# Designing a nanobody against a 23S rRNA-associated protein

The target was a 23S rRNA-associated protein from Rhodanobacteraceae, possibly a single domain of it: MALKPGHYRLLVWQEAMRLVRQVYLVTDGMPGKERYGLQSQIRRAVTSIPSNIAEGAARGSKAEYMRFLQIARGSLMELDTQLLLGQDLGYLGYDDGLRSAMESVLVKLNGLISSKQTGGKRA

The starting binder was a nanobody, numbered sequentially along its chain: QVQLQESGGGLVQAGGSLRLSCAASGSTISAYLMTWYRQAPGKQREWVATMYPNGGTMYASSVEGRFTLSRDNAKNTVYLQMNSLKPEDTAVYYCNLQRGRASYWGQGTQVTVSS

The two are predicted to dock like this:
């Protein structure tokens, strides 16, 4: 029987999976001396994004879902910082496609986090 | 010194196809990021697709499944095959070569898709 978890339908999870593929393409040209350094760190940060979205979606509560979405957003911010470091160190070039993909994931994460927080009544 | 020349634009009916070319001189396309952008009148420039040095490709969601990047390293040329064209694909298409922080642009080629 095939596994059909609900997160497969989430656009943000689908985009995060594509972002992982893109970051692997981007970092493939980094020097071998960074294989276990910055390259490894970047790849760990990006793979954490869809992983935490999936884990949050599998939890049985809104609070746990929210917590993992916030962890995913944190990993996206870590990724952004590490990619900028790679650019500053001369390992990575400017990549509008990558920035566009990251922004799309961020917007969707922020939208989900905002909607799940439902402040509803004001303070 | 780096020069990019786009070609292959034109007028086409919705549902039709065009193939854009970007011929480069002064730099080797397989060593750097090669990107297509487009800009419609009154709108911001939009990323369309990127070819990475290892041959991997990524596409904007608005064109994925319809547009295909390829390259011919012997001709130092990148191609954008555009199928199932829609009126919203109407724009000037620009080729970009990104060498580190240095960015090189072609003059652009007009694509017009009539409804």
């Amino acid at each position: 029987m095939a596994l059909k978890p609900g997160h497969y339908r989430l656009l943000v999870w689908q985009e995060a999976m594509r972002l992982v593929r893109q970051v692997y393409l981007v970092t493939d040209g980094m020097p071998g001396k960074e294989r276990y350094g910055l390259q490894s760190q970047i790849r760990r940060a990006v793979t954490s994004i869809p992983s935490n979205i999936a884990e949050g979606a599998a939890r049985g509560s809104k609070a746990e879902y929210m917590r993992f979405l916030q962890i995913a957003r944190g990993s996206l911010m870590e990724l952004d910082t590490q990619l900028l470091l790679g650019q500053d160190l001369g390992y990575l070039g400017y990549d509008d496609g990558l920035r566009s993909a990251m922004e799309s994931v961020l917007v969707k994460l922020n939208g989900l986090i905002s909607s799940k927080q439902t402040g509803g009544k004001r303070a | 010194q780096v020069q990019l020349q786009e070609s292959g634009g034109g007028l086409v009916q919705a549902g039709g196809s065009l193939r854009l070319s970007c011929a480069a001189s002064g730099s080797t396309i397989s060593a750097y990021l090669m990107t297509w952008y487009r800009q419609a009148p009154g709108k911001q420039r939009e990323w369309v697709a990127t070819m990475y040095p290892n041959g991997g490709t990524m596409y904007a969601s608005s064109v994925e499944g319809r547009f295909t990047l390829s390259r011919d390293n012997a001709k130092n040329t990148v191609y954008l095959q555009m199928n199932s064209l829609k009126p919203e694909d109407t724009a000037v298409y620009y080729c970009n070569l990104q060498r580190g922080r240095a960015s090189y642009w072609g003059q652009g080629t007009q694509v017009t898709v009539s409804s």

All structures and outcomes here come from computation, and none was measured.

## Step 1: L33Q

Binder L33, in CDR1, rested against target D95. Swapping it for glutamine was predicted to improve binding, and the variant became the template, the design on which further swaps were made. Q33 formed a hydrogen bond with D95. An amide probably suited this carboxylate better than leucine, which offers a charged group no polar partner.

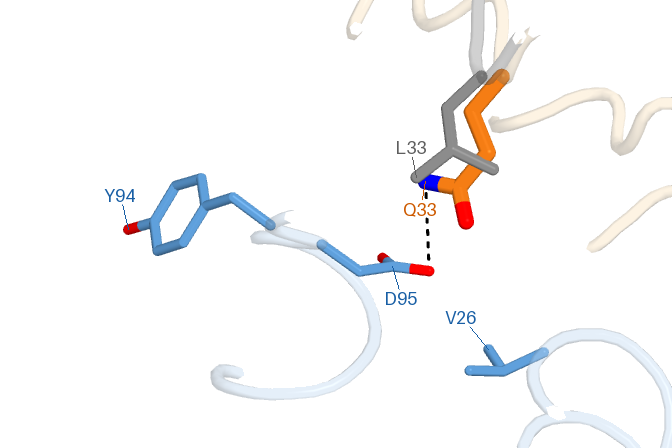
L33Q beside target V26, Y94 and D95, with the old side chain in gray, the new one in orange and target residues in blue. These views use one predicted model apiece and draw its polar contacts as dashes; only those that persist from model to model count as bonds in the text.

## Step 2: Q98N

In the binder's CDR3, Q98 lay against target Y94. With asparagine there, the modelled interaction got stronger, and the swap was kept. N98 hydrogen-bonded to the Y94 backbone, while binder W47 gained contact with target D96 and binder R101 bonded to the backbone of target D88. The shorter side chain may have let the surfaces settle closer together.

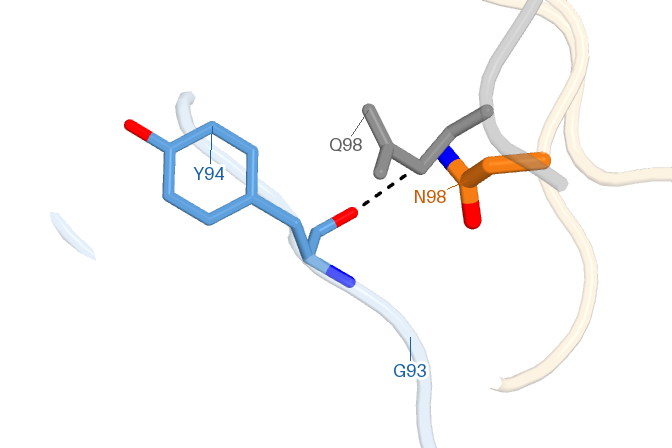
Q98N with target G93 and Y94.

## Step 3: M58Y + G100Y

Binder M58, in CDR2, contacted R18, Q22 and L25 on a target helix, while G100, in CDR3, only grazed target G90, L92 and G93. Predicted binding was reduced, so the template stayed. Y58 bonded to the Q22 backbone and still met Q22 and L25, but no longer R18. Y100 lay against target G90 and Y91. Either rigid ring may have fitted less well than the flexible residue it replaced.

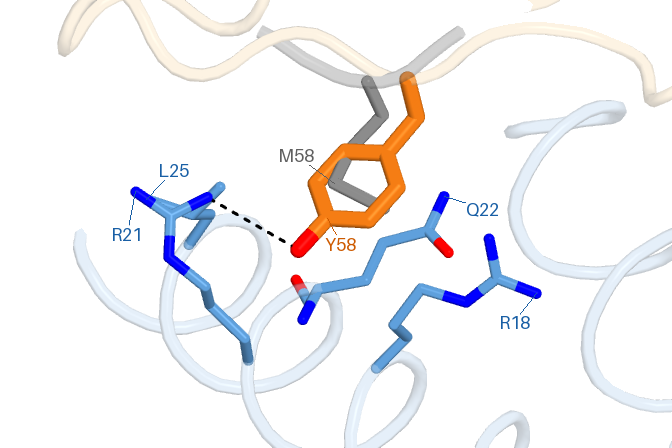
M58Y with target R18, R21, Q22 and L25.

## Step 4: M58N + G100R

The same binder positions changed again: M58 on the target helix and G100 at the edge of the target loop. By the model, this variant was less likely to bind, and it was dropped. N58 hydrogen-bonded to target Q22 but reached neither R18 nor L25, and R100 touched target G90. Binder Q33 and Y52 lost their bonds to target D95 and Q22, respectively. Methionine's reach may have mattered, though both steps also replaced the glycine.

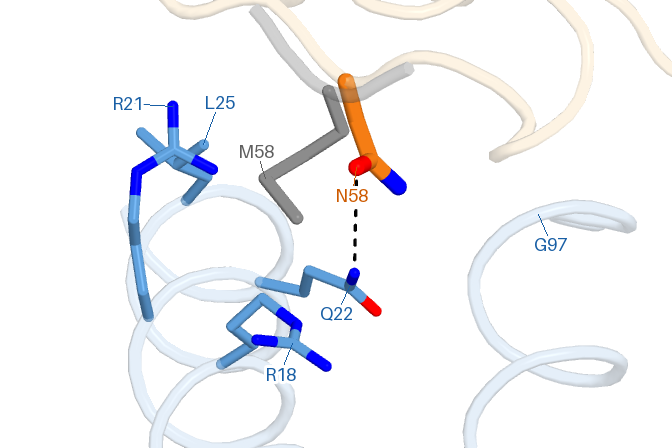
M58N with target R18, R21, Q22, L25 and G97.

## Step 5: Y52L + N98V + G100Q

Binder Y52, in CDR2, hydrogen-bonded to target Q22 and D95 and covered L25 and V26. Binder N98 bonded to the target Y94 backbone, and G100 made only glancing contact. These swaps were predicted to impair binding severely and were discarded. The model found no reliable placement for the binder. Leucine and valine cannot form side-chain hydrogen bonds, a plausible cost, but no single swap could be blamed.

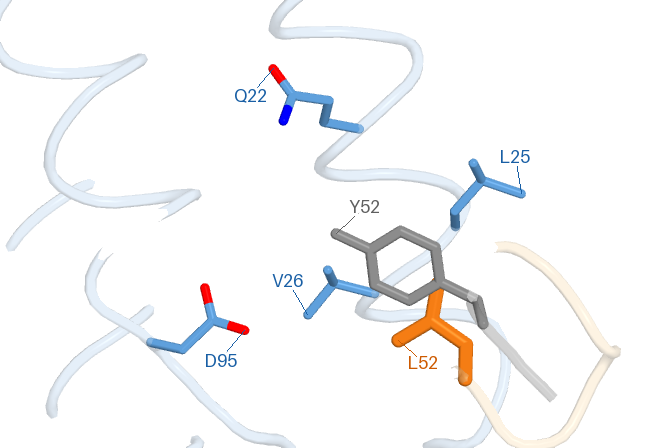
Y52L with target Q22, L25, V26 and D95.

## Step 6: M34L + Y52N + R99W

Binder M34 in CDR1 and R99 in CDR3 had no lasting target contacts, whereas Y52 spanned target Q22, L25, V26 and D95. The modelled interaction got stronger, and all three swaps entered the template.

The binder shifted on the target. N52 lay against target L25 and hydrogen-bonded to its backbone and to D28. W99 rested on target G29, Y91 and L92 and bonded to the G90 backbone, while L34 stayed out of contact. Binder Q33 gained a bond to the target G93 backbone. A broad indole on the loops and a compact amide by the helix plausibly suited the new pose, although their contributions were not separated.

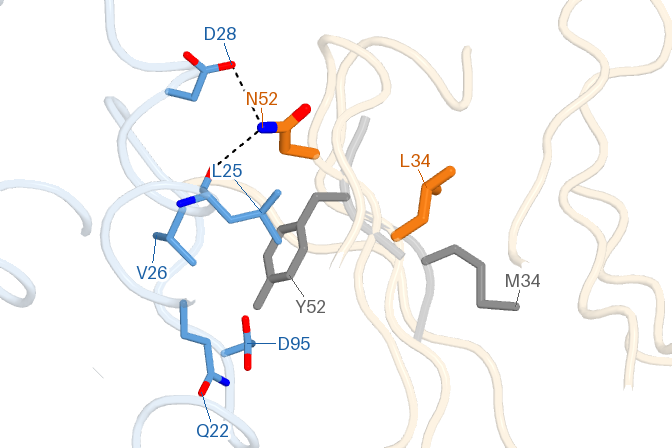
Y52N and M34L with target Q22, L25, V26, D28 and D95.

## Step 7: A31S + P53I + R101N

Neither binder A31 in CDR1 nor P53 in CDR2 steadily touched the target, but R101 in CDR3 formed a salt bridge with target D88. Predicted binding fell sharply, leaving the template in place. S31 remained out of contact, I53 met target G29, and N101 scarcely reached target Q87 and D88. Binder Q33 also lost its bonds to target G93 and D95. Losing the charge pair or proline's restraint on CDR2 could have been responsible.

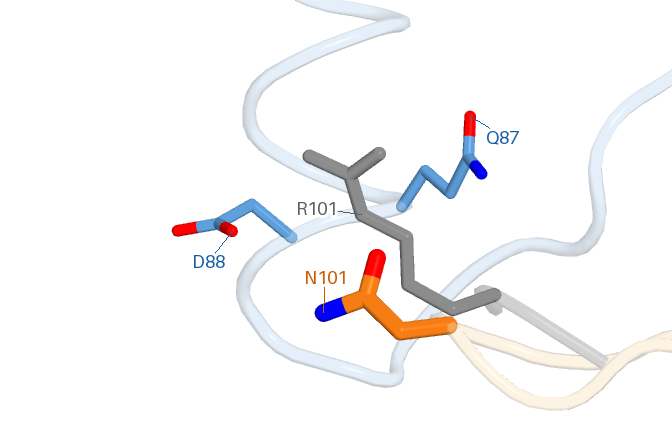
R101N with target Q87 and D88.

## Step 8: T57W

Binder T57, in CDR2, only brushed target L25. Tryptophan here made the modelled interaction much weaker, and the variant was set aside. W57 made no more contact than threonine had. Binder Q33 and N54 lost their bonds to target D95 and D28, respectively, although binder T35 and T50 gained bonds to D95. The effect seemed indirect, and these mixed changes did not explain its size.

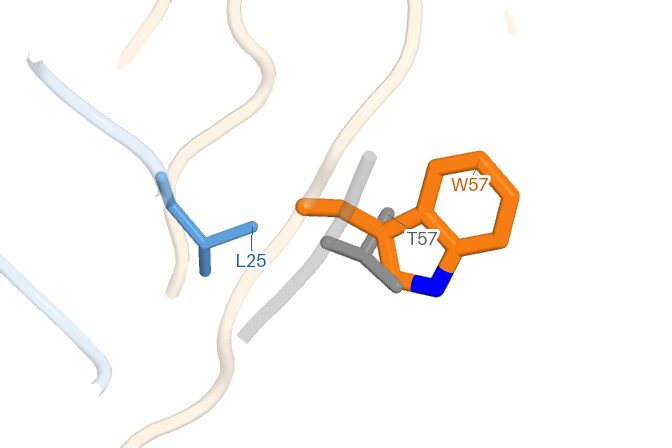
T57W with target L25.

## Step 9: W99Y

Binder W99 covered target G29, Y91 and L92 and bonded to the G90 backbone. With tyrosine instead, the design was far less likely to bind, by the model, so tryptophan stayed. No dependable pose emerged. Aromatic character alone was apparently insufficient: tyrosine has a smaller ring and holds its hydrogen-bond donor in a different place.

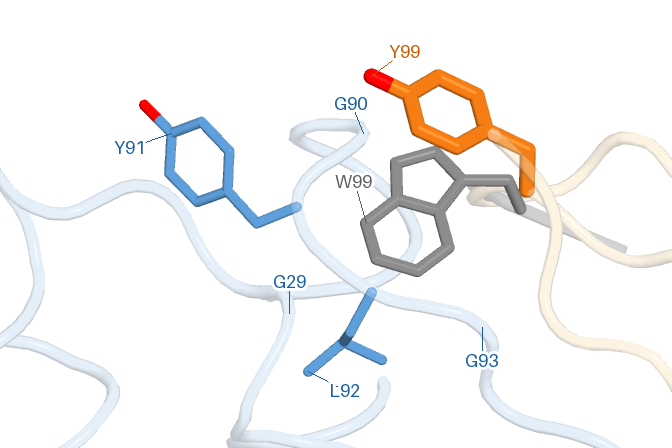
W99Y laid onto the template's pose, with target G29, G90, Y91, L92 and G93.

## Step 10: P53I + T57W + R101N

In the template, binder P53 made no steady contact, T57 skimmed target L25, and R101 paired with target D88. The combination was predicted to impair binding greatly and was not kept. I53 touched target G29, W57 had no lasting partner, and the salt bridge vanished. The other contacts changed as in step 7, pointing toward the shared swaps, though T57W had also been costly alone.

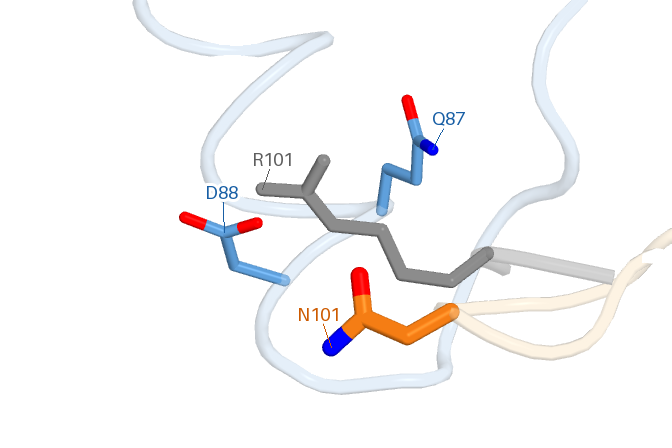
R101N, one of this step's swaps, with target Q87 and D88.

## Step 11: T28P + N52Y + W99L

Binder T28, in CDR1, was out of contact, N52 bonded to target D28 and the L25 backbone, and W99 lay across the target loops. Predicted binding was reduced, and the template was retained. P28 found no partner. Y52 regained contact with target V26 and D95, but L99 touched only target L92. Restoring tyrosine apparently could not offset the lost indole, although the proline's effect was unknown.

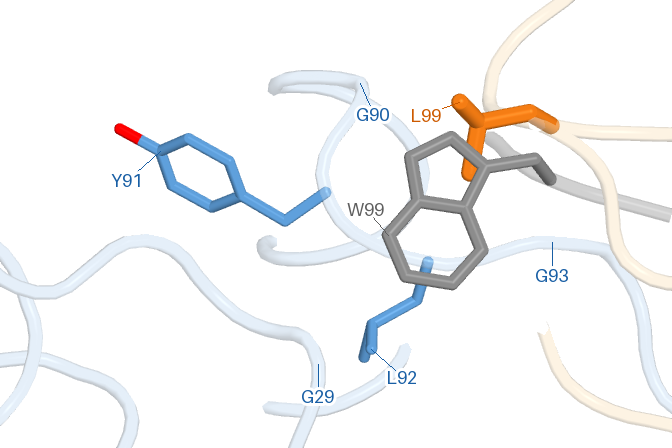
W99L with target G29, G90, Y91, L92 and G93.

## Step 12: P53I + R101N

Binder P53, with no steady partner, and R101, paired with target D88, now changed without any third swap. The modelled interaction became far weaker, and the pair was rejected. Again I53 met target G29, N101 hardly reached D88, and binder Q33 lost its bonds to target G93 and D95. The pair was therefore enough to produce a loss like those of steps 7 and 10, but which member mattered more remained unresolved.

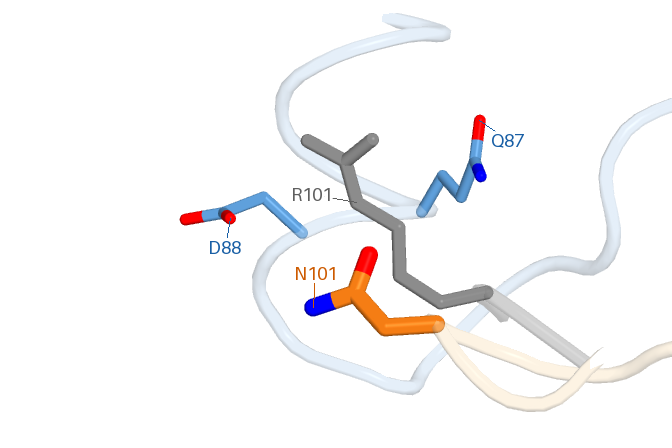
R101N, here paired with P53I, beside target Q87 and D88.

## Step 13: T57W + Y59N

In the binder's CDR2, T57 lightly touched target L25, and the backbone of Y59 hydrogen-bonded to target R18. Predicted binding was improved, making this variant the template.

W57 still only skimmed L25, and N59 kept the backbone bond. Binder T35 gained a bond to target D95 and binder S61 settled against R18, while binder E64 lost a salt bridge to target R21. Since T57W alone had been strongly unfavorable, Y59N made the difference in this background. A smaller residue at 59 may have made room for the tryptophan or the target helix, but it was never tried alone.

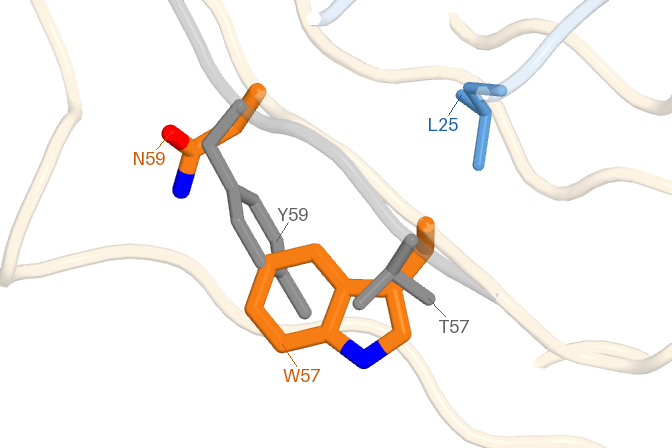
Y59N and T57W with target L25.

## Step 14: N98E

By now, binder N98 sat only loosely beside target G93, Y94 and D95. Glutamate was predicted to impair binding severely and was not adopted. The model could not settle on a pose. A negative charge near target D95 was probably repelled, suggesting that even a lightly engaged position can restrict the choice of side chain.

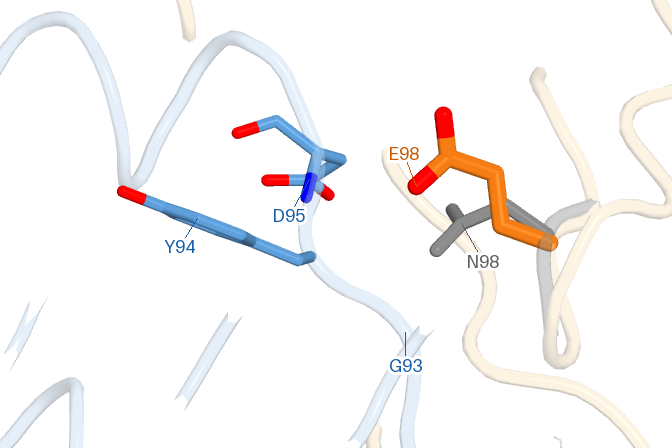
N98E laid onto the template's pose, with target G93, Y94 and D95.

## Step 15: G100F

The backbone of binder G100 hydrogen-bonded to target Q87 and to the L92 backbone. Phenylalanine made the design much less likely to bind, by the model, so glycine remained. F100 touched target L89 and G90, but those backbone bonds disappeared, as did the contact between binder W99 and target G29. Glycine probably allowed a close approach that the ring obstructed.

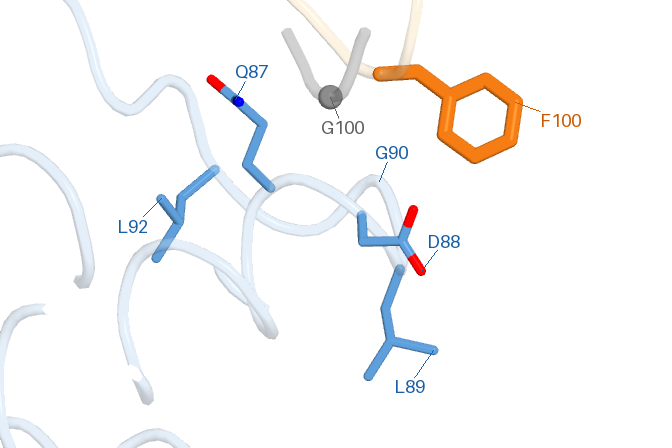
G100F with target Q87, D88, L89, G90 and L92.

## Step 16: T50L + R101Q

Binder T50, in CDR2, rested on target L25, and R101 formed its salt bridge with target D88. Predicted binding was essentially unchanged, and the template stood. L50 contacted target Q22 as well as L25, and Q101 hydrogen-bonded to D88, but binder N52 lost its packing on L25 and its bond to target D28. Gains and losses may have cancelled. In this combination the salt bridge was dispensable, perhaps because glutamine could still reach D88.

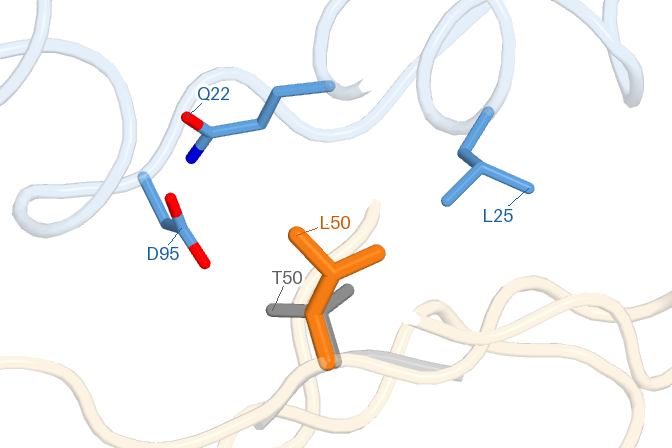
T50L with target Q22, L25 and D95.

## Step 17: N98H

Binder N98 again started in slight contact with target G93, Y94 and D95. The modelled interaction got weaker with histidine, and asparagine was kept. H98 bonded to target Q87 and lay against G93 and Y94, yet binder T35 lost its bond to D95. The ring may have crowded a site better suited to a small amide, despite adding contacts of its own.

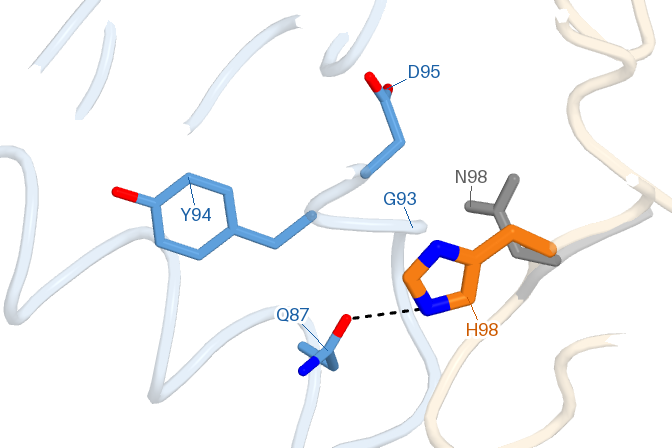
N98H with target Q87, G93, Y94 and D95.

## Step 18: T50E + G100S

Binder T50 lay on target L25, while G100 made backbone bonds with target Q87 and L92. Predicted binding dropped steeply, and neither swap was kept. No convincing pose was found. Glutamate may have been unwelcome between nonpolar L25 and acidic D95 on the target, or even serine may have been too large at 100.

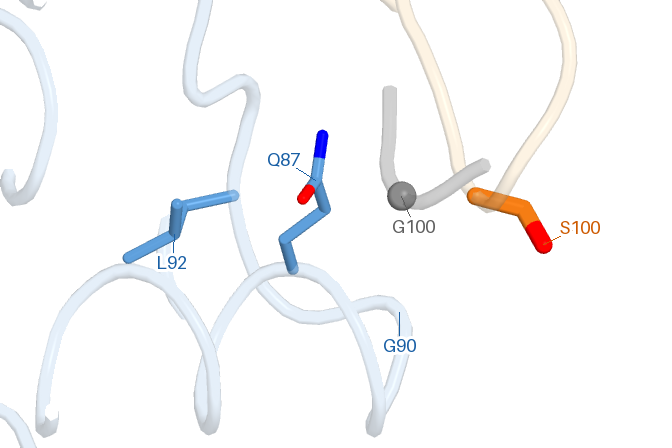
G100S laid onto the template's pose, with target Q87, G90 and L92.

## The final design

The best design was the template from step 13, carrying L33Q + M34L + Y52N + T57W + Y59N + Q98N + R99W. Its interface was modelled with confidence, and its predicted binding was far better than that of the starting nanobody.

Final sequence: QVQLQESGGGLVQAGGSLRLSCAASGSTISAYQLTWYRQAPGKQREWVATMNPNGGWMNASSVEGRFTLSRDNAKNTVYLQMNSLKPEDTAVYYCNLNWGRASYWGQGTQVTVSS

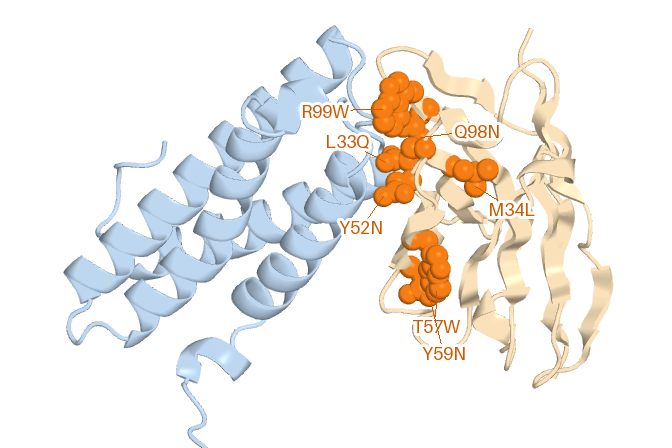
The final complex, with the target in pale blue, the binder in pale orange and side chains that differ from the start as orange spheres.

## What the target wants from a binder

Around the target's G90–G93 loop, the predictions favored tryptophan at binder position 99 for broad coverage, and glycine at 100 for close backbone bonding. Tyrosine at 99 and phenylalanine at 100 were each very costly alone, and every variant lacking G100 fared worse.

The target's acidic residues favored hydrogen-bond donors and positive charges. Binder Q33 and T35 met D95, N52 and N54 met D28, and R45 and R101 paired with D96 and D88, respectively. Glutamine at 101 was tolerated alongside T50L. Position 98 did best with small, neutral asparagine.

Along the target's R18–L25 helix, the favored design used flexible M58 and compact T50 for packing, with N59, S61 and acidic E64 meeting R18. Framework aromatics Y37 and W47 lay against the target's D96–G97 region.

The predictions argued against negative charge near target D95, against a histidine ring at binder position 98, against P53I + R101N, and against T57W without Y59N.